User: A lone tryptophan sits among the helices of the site on this target, a polymerase beta nucleotidyltransferase domain-containing protein from Pseudonocardiales.

The target sequence is: MTPQEKIAAQMHGHPAMAGVQVLALHGSRARGDGGAASDWDFAVLTDGSTDLVGLSTALTIVLGTDAVDLVDLRRASALLRYRAARDGVVLVERGAGAFREFQLEAVQFWCDAGPVIRAAQDDVLAALG

The starting minibinder, 72 residues long, is: MTIEEKVDKMLDYLEKKGKSAYFIVNFLSTFVEREVAKVGDKELEEELEKKLEKIAEKWKPDDDKEKYAFVV

Predicted structure:
Amino acid sequence: MTPQEKIAAQMHGHPAMAGVQVLALHGSRARGDGGAASDWDFAVLTDGSTDLVGLSTALTIVLGTDAVDLVDLRRASALLRYRAARDGVVLVERGAGAFREFQLEAVQFWCDAGPVIRAAQDDVLAALG
Amino acid sequence: MTIEEKVDKMLDYLEKKGKSAYFIVNFLSTFVEREVAKVGDKELEEELEKKLEKIAEKWKPDDDKEKYAFVV
Repeated sequence: MTPQEKIAAQMHGHPAMAGVQVLALHGSRARGDGGAASDWDFAVLTDGSTDLVGLSTALTIVLGTDAVDLVDLRRASALLRYRAARDGVVLVERGAGAFREFQLEAVQFWCDAGPVIRAAQDDVLAALG
Repeated sequence: MTIEEKVDKMLDYLEKKGKSAYFIVNFLSTFVEREVAKVGDKELEEELEKKLEKIAEKWKPDDDKEKYAFVV
């Protein structure tokens, strides 16, 4: 059983998953370019009630490692949301299409906001300079 | 200025302007990606992203209503 299969099996129905709509893997392990020493980067889409510390703890117990990072996609940057939408591997999904809907929204926002943010960055650098 | 120094100065500037954690996180994370991609320094990128995660903890539910208002 792969670590990803183990996580999906053990977290489905786990009390720490209360309020979780999607649990996904992202980052290097989701892309397939991580090694054994790479952190486990998890992303969650929640209804806002989830105990994220408790969920992170449950994941460290399941994996047997402290090298776990958990991000709440509702409070993630546009870039991180875009990367999670691009690379994410869904482990648990509660509600058909929840991750797909997130993906569409994240990509749309990133495409709209990126140029505006870059222009503002240039303005601030000029002001600091 | 190094990338780290630019990030620190921009953070101070944005905080003094009263920008939300939502604004700051989106502003700086895209800057980090933009600048670190030029040099390919993954360790620096990870370090700076962890700094931004701490700022994201201050993010409030209604902050994302500032979506296209990235005016400095």

How do they fit together?

Model: The binder's first two helices and its final loop lie against the target's helical stretch from Phe109 to Leu128, which includes that tryptophan, Trp110. The binder also reaches the target loop around Arg75. However believable they seem, these structures and binding effects are all computed, not measured. Each mutant is compared with the template, the best design so far. Every change is in the binder, and residues numbered above 72 belong to the target.

User: What does Glu33 to Tyr do?

Model: It is predicted to be tolerated, and the template stays. Glu33, in helix 2, rests against target Leu79. Tyrosine keeps that contact and reaches Trp110, without evident benefit.

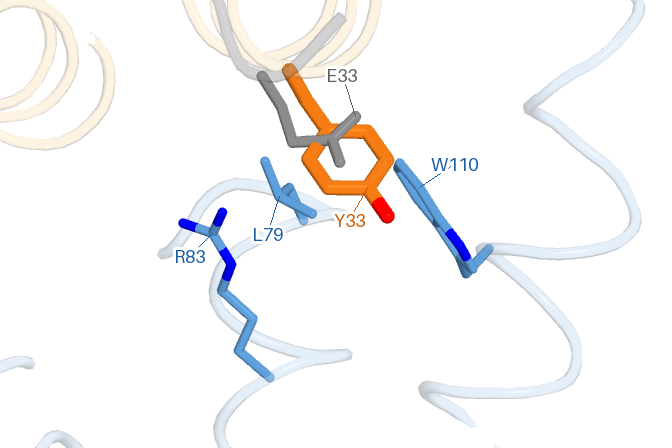
Glu33 to Tyr, with the old side chain gray, the new one orange, and target Leu79, Arg83 and Trp110 blue. Dashes in these pictures mark polar contacts in a single prediction; only those that persist from model to model count as bonds in the text.

User: And Asn26 to Tyr?

Model: Predicted binding is reduced. Asn26, in helix 2, lies against target Ser77 and hydrogen-bonds to the Ala78 backbone. The mutant cannot be placed reliably, but a bulky ring probably cannot replace that short amide.

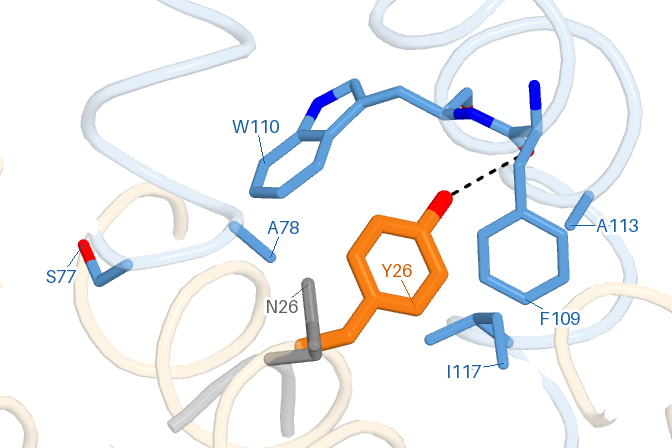
Asn26 to Tyr, with target residues including Ser77, Ala78 and Trp110.

User: What about Glu33 to Gly?

Model: This is computed to be unfavorable. The mutant's pose is uncertain. Unlike glutamate or tyrosine, glycine offers target Leu79 no side chain, and it may loosen helix 2.

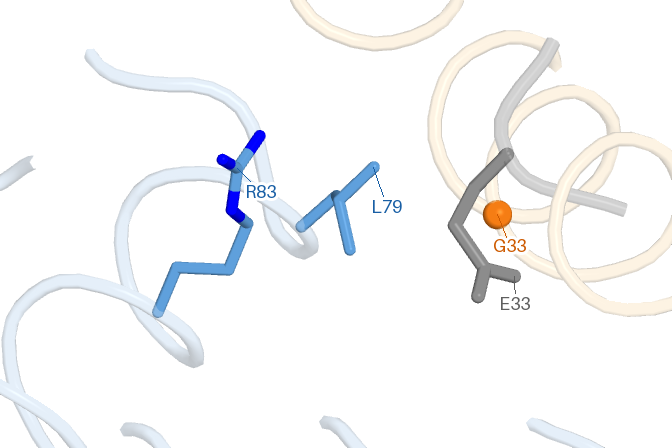
Glu33 to Gly, with target Leu79 and Arg83.

User: How do Phe27 to Leu and Thr30 to Pro fare together?

Model: The pair is predicted to be advantageous, and this mutant becomes the template. In helix 2, Leu27 trades target Val124 for Ile117, keeping Ala120, Gln121 and a backbone hydrogen bond to Gln121. Pro30 retains Trp110 but gives up threonine's Ile117 contact and hydrogen bond to Gln121. Binder Val25 also leaves Ser77, and Arg34 loses its salt bridge with Asp122. A better nonpolar fit may outweigh these losses, though this mutant cannot separate the two changes.

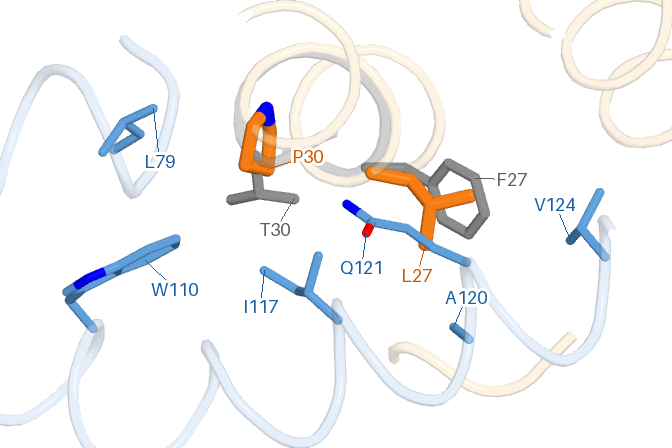
Phe27 to Leu and Thr30 to Pro, with target residues including Trp110, Ile117 and Gln121.

User: Does Glu57 to Asp matter?

Model: Predicted binding is essentially unchanged, so the template keeps glutamate. This helix 3 residue only grazes target Arg75, and the shorter aspartate makes no lasting contact, so there seems little to lose.

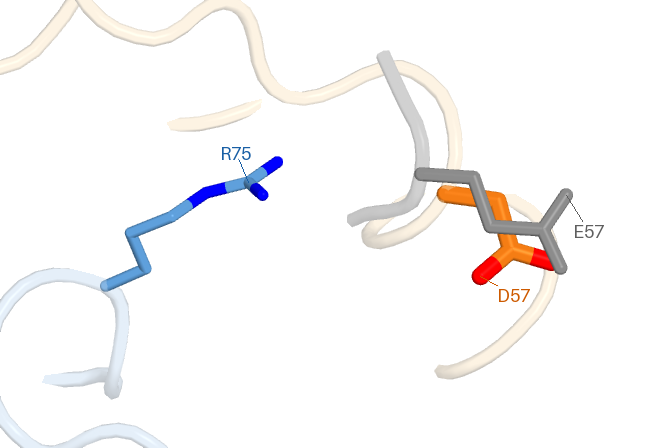
Glu57 to Asp, with target Arg75.

User: What happens with Met10 to Asp?

Model: It is predicted to be severely damaging. Met10, in helix 1, nestles against target Val124 and Leu125. No dependable pose emerges for the mutant, but a short, charged side chain probably suits this greasy patch poorly.

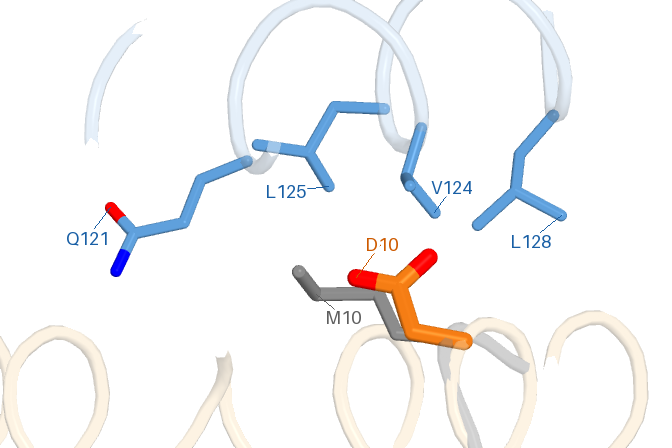
Met10 to Asp, laid onto the template's pose, with target Gln121, Val124, Leu125 and Leu128.

User: And Trp59 to Ala?

Model: The predicted effect is about neutral, and the template stays. In the binder's loop, Trp59 covers target Arg75, Ala76 and Ser77. Alanine loses that packing but keeps the backbone hydrogen bond to Arg75, suggesting that the large ring brings little net benefit.

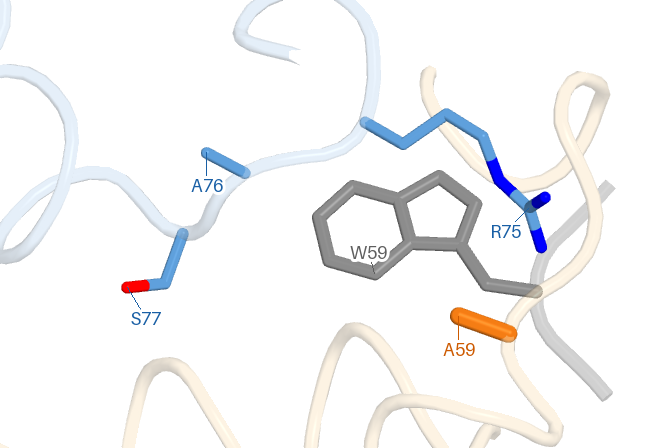
Trp59 to Ala, with target Arg75, Ala76 and Ser77.

User: And Trp59 to Ile?

Model: Predicted binding is improved, and Ile59 joins the template. It keeps the backbone hydrogen bond and packs against target Arg75 alone. Binder Pro61 now meets Arg75 too, while Glu33 leaves Leu79. A compact, branched side chain may settle the loop against the arginine better than either tryptophan or alanine.

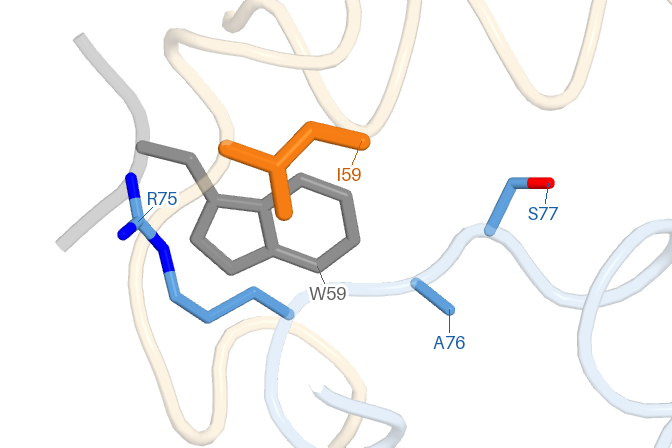
Trp59 to Ile, with target Arg75, Ala76 and Ser77.

User: What does Leu27 to Phe do?

Model: The predicted effect is strongly negative. Phenylalanine keeps target Ala120 and Gln121 but loses Ile117. Elsewhere, binder Lys9 leaves Leu128, Tyr13 leaves Ala127, and Ile59 loses its hydrogen bond, although Lys6 gains Leu125, Ser29 gains Leu79 and Tyr68 gains Phe109. The ring seems to shift the whole interface. Leucine therefore matters in this template, while Pro30's own contribution remains unknown.

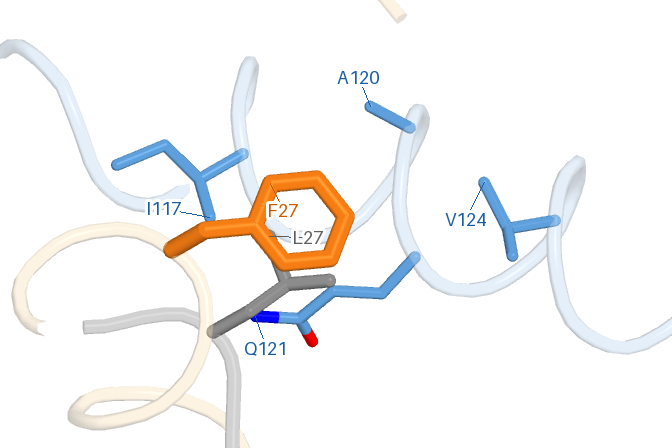
Leu27 to Phe, with target Ile117, Ala120, Gln121 and Val124.

User: How about Arg34 to Ile with Phe70 to Met?

Model: Together they are computed to be highly unfavorable. Arg34, in helix 2, hydrogen-bonds to target Gln121 and lies against Arg118 despite their like charges, while Phe70, in the loop, touches Ile117. Neither replacement holds a contact, and binder Pro61 leaves Arg75, though Tyr68 gains Phe109. Either change, or both, could be responsible.

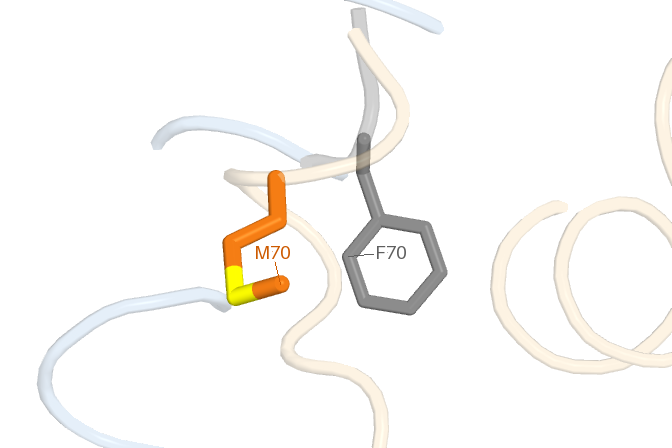
Phe70 to Met, with the template laid onto the mutant's pose and no target residue near enough to draw.

User: What follows from Tyr68 to His?

Model: Predicted binding is reduced. Tyr68, in the loop, leans on target Asp112. Histidine finds no stable partner, and neighboring Lys67 loses Phe109, so the larger ring may help hold this stretch in place.

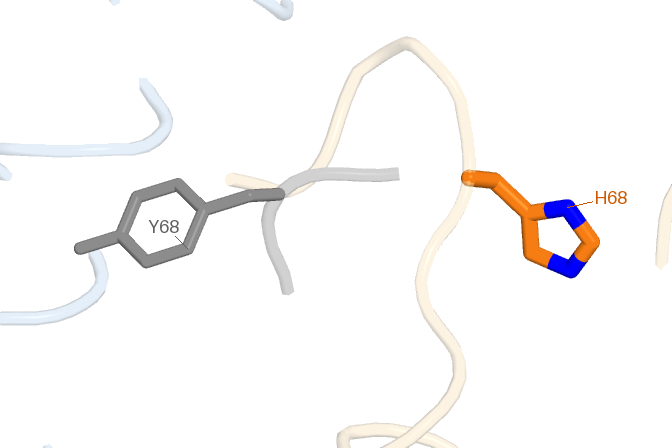
Tyr68 to His, with the template laid onto the mutant's pose and no target residue near enough to draw.

User: And Ala56 to Val?

Model: The predicted effect is negative. Ala56, in helix 3, has no persistent target contact. Valine brushes Arg75, and binder Lys6 gains Leu125, so the contacts do not explain the decline.

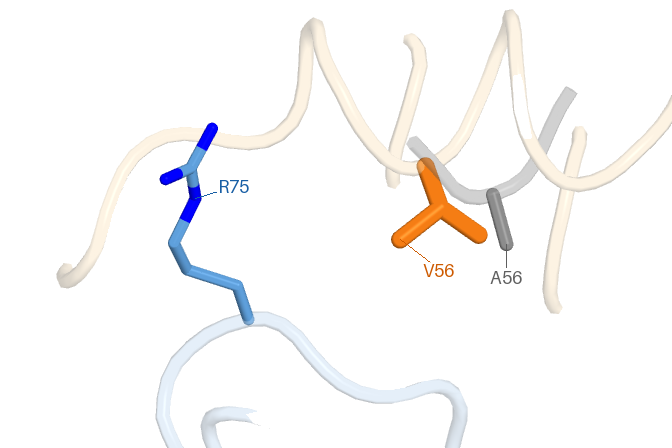
Ala56 to Val, with target Arg75.

User: What does Asn26 to Tyr do in the current template?

Model: Here it is predicted to be very damaging. Tyrosine reaches target Ala78, Phe109 and Ile117 but gives up Ser77 and the hydrogen bond to the Ala78 backbone. Binder Ile59 and Pro61 also stop packing against Arg75. The added bulk apparently cannot make up for asparagine's polar fit.

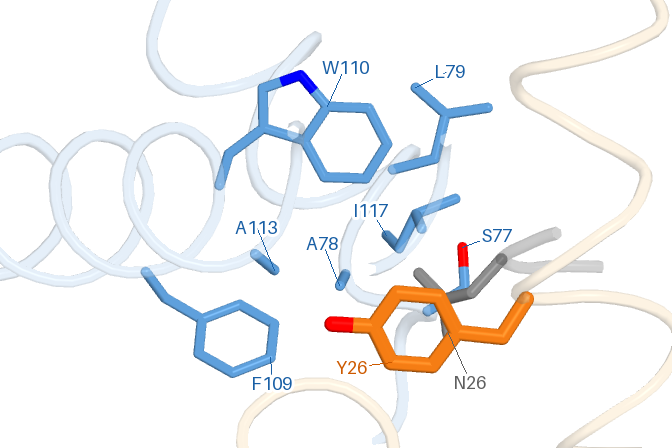
Asn26 to Tyr, with target residues including Ser77, Ala78, Phe109 and Ile117.

User: What about Lys60 to Arg?

Model: It is computed to be unfavorable. This loop lysine skims target Arg74 and Arg75, and arginine skims only Arg75. Such faint contacts offer no clear explanation.

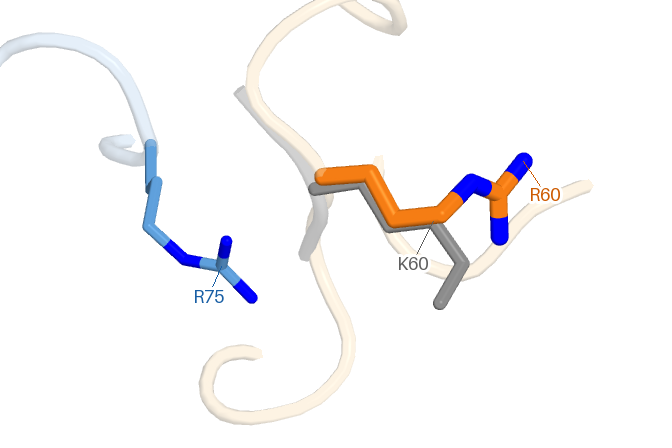
Lys60 to Arg, with target Arg75.

User: And Lys60 to Arg with Tyr68 to Leu?

Model: Predicted binding is reduced. Arg60 grazes target Arg74, Leu68 lacks tyrosine's contact with Asp112, and binder Val72 leaves Ala120 and Val124. Since Arg60 alone is also unfavorable, leucine's share is unclear.

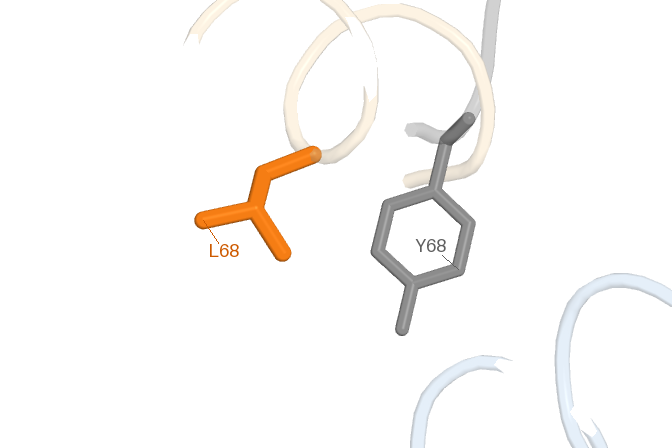
Tyr68 to Leu, with the template laid onto the mutant's pose and no target residue near enough to draw.

User: How does Lys67 to Arg fare?

Model: It is predicted to be damaging. Arginine keeps this loop position's contact with target Phe109 and adds packing and a salt bridge with Glu105, while binder Val71 gains Asp112. However, Met10 loses Gln121, and Val72 loses Ala120 and Val124. The new salt bridge may come at the expense of packing elsewhere.

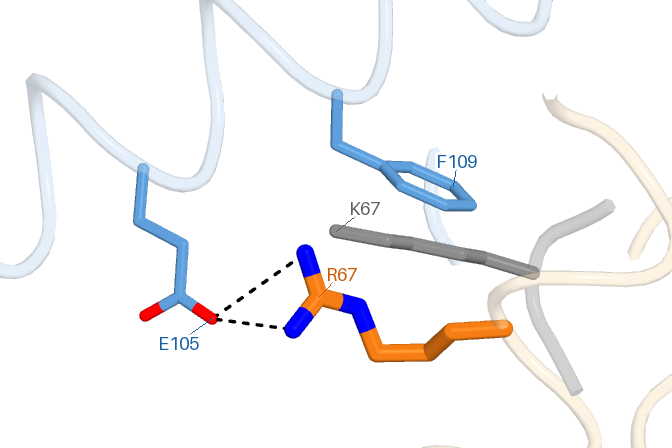
Lys67 to Arg, with target Glu105 and Phe109.

User: How does Lys67 to Pro fare?

Model: It is computed to be favorable and enters the template. Where lysine touches only target Phe109, proline also meets Asp112 and Ala113. Binder Phe70 gains Phe109 and Ala113, and Pro61 gains Arg74, though Leu27 no longer packs against Gln121. The rigid ring plausibly shapes the loop to lie along the target helix.

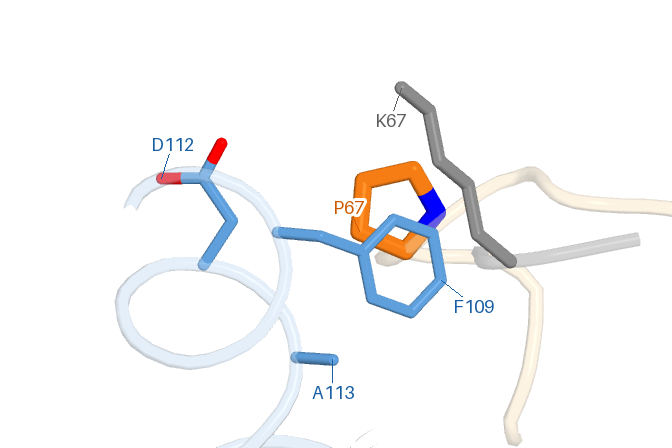
Lys67 to Pro, with target Phe109, Asp112 and Ala113.

User: Which design is best overall?

Model: The one combining Phe27 to Leu, Thr30 to Pro, Trp59 to Ile and Lys67 to Pro. Its predicted binding is greatly improved over the start, and its interface is modelled with confidence.

Its sequence is: MTIEEKVDKMLDYLEKKGKSAYFIVNLLSPFVEREVAKVGDKELEEELEKKLEKIAEKIKPDDDKEPYAFVV

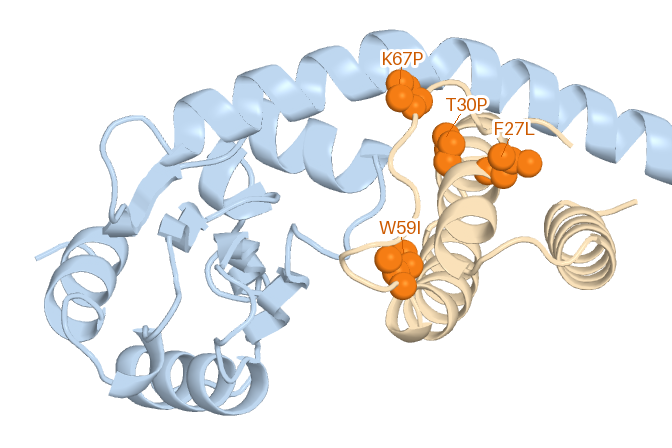
The final complex, with the target pale blue, the binder pale orange and the side chains that differ from the start as orange spheres.

User: What does this target want from a binder?

Model: The predictions favor nonpolar cover for the target surface from Ile117 to Leu128, supplied by binder Met10, Tyr13, Leu27, Phe31 and Val72, with Pro30 against Leu79 and Trp110. Among these, single changes support only Met10 and Leu27. Polar links accompany that packing: Asn26's small amide bonds to the Ala78 backbone, while Arg34 and the Leu27 backbone bond to Gln121.

In the binder's loop, the predictions favor compact, branched Ile59 against target Arg75, and rigid Pro67 with aromatic Tyr68 and probably Phe70 along the stretch from Phe109 to Ile117. They disfavor aspartate at binder position 10, bulky aromatic rings at 26 and 27, glycine at 33, valine at 56, arginine at 60 or 67, histidine at 68, and replacing Arg34 and Phe70 together. Overall, they favor side chains that fit the surrounding interface over larger ones that merely reach further.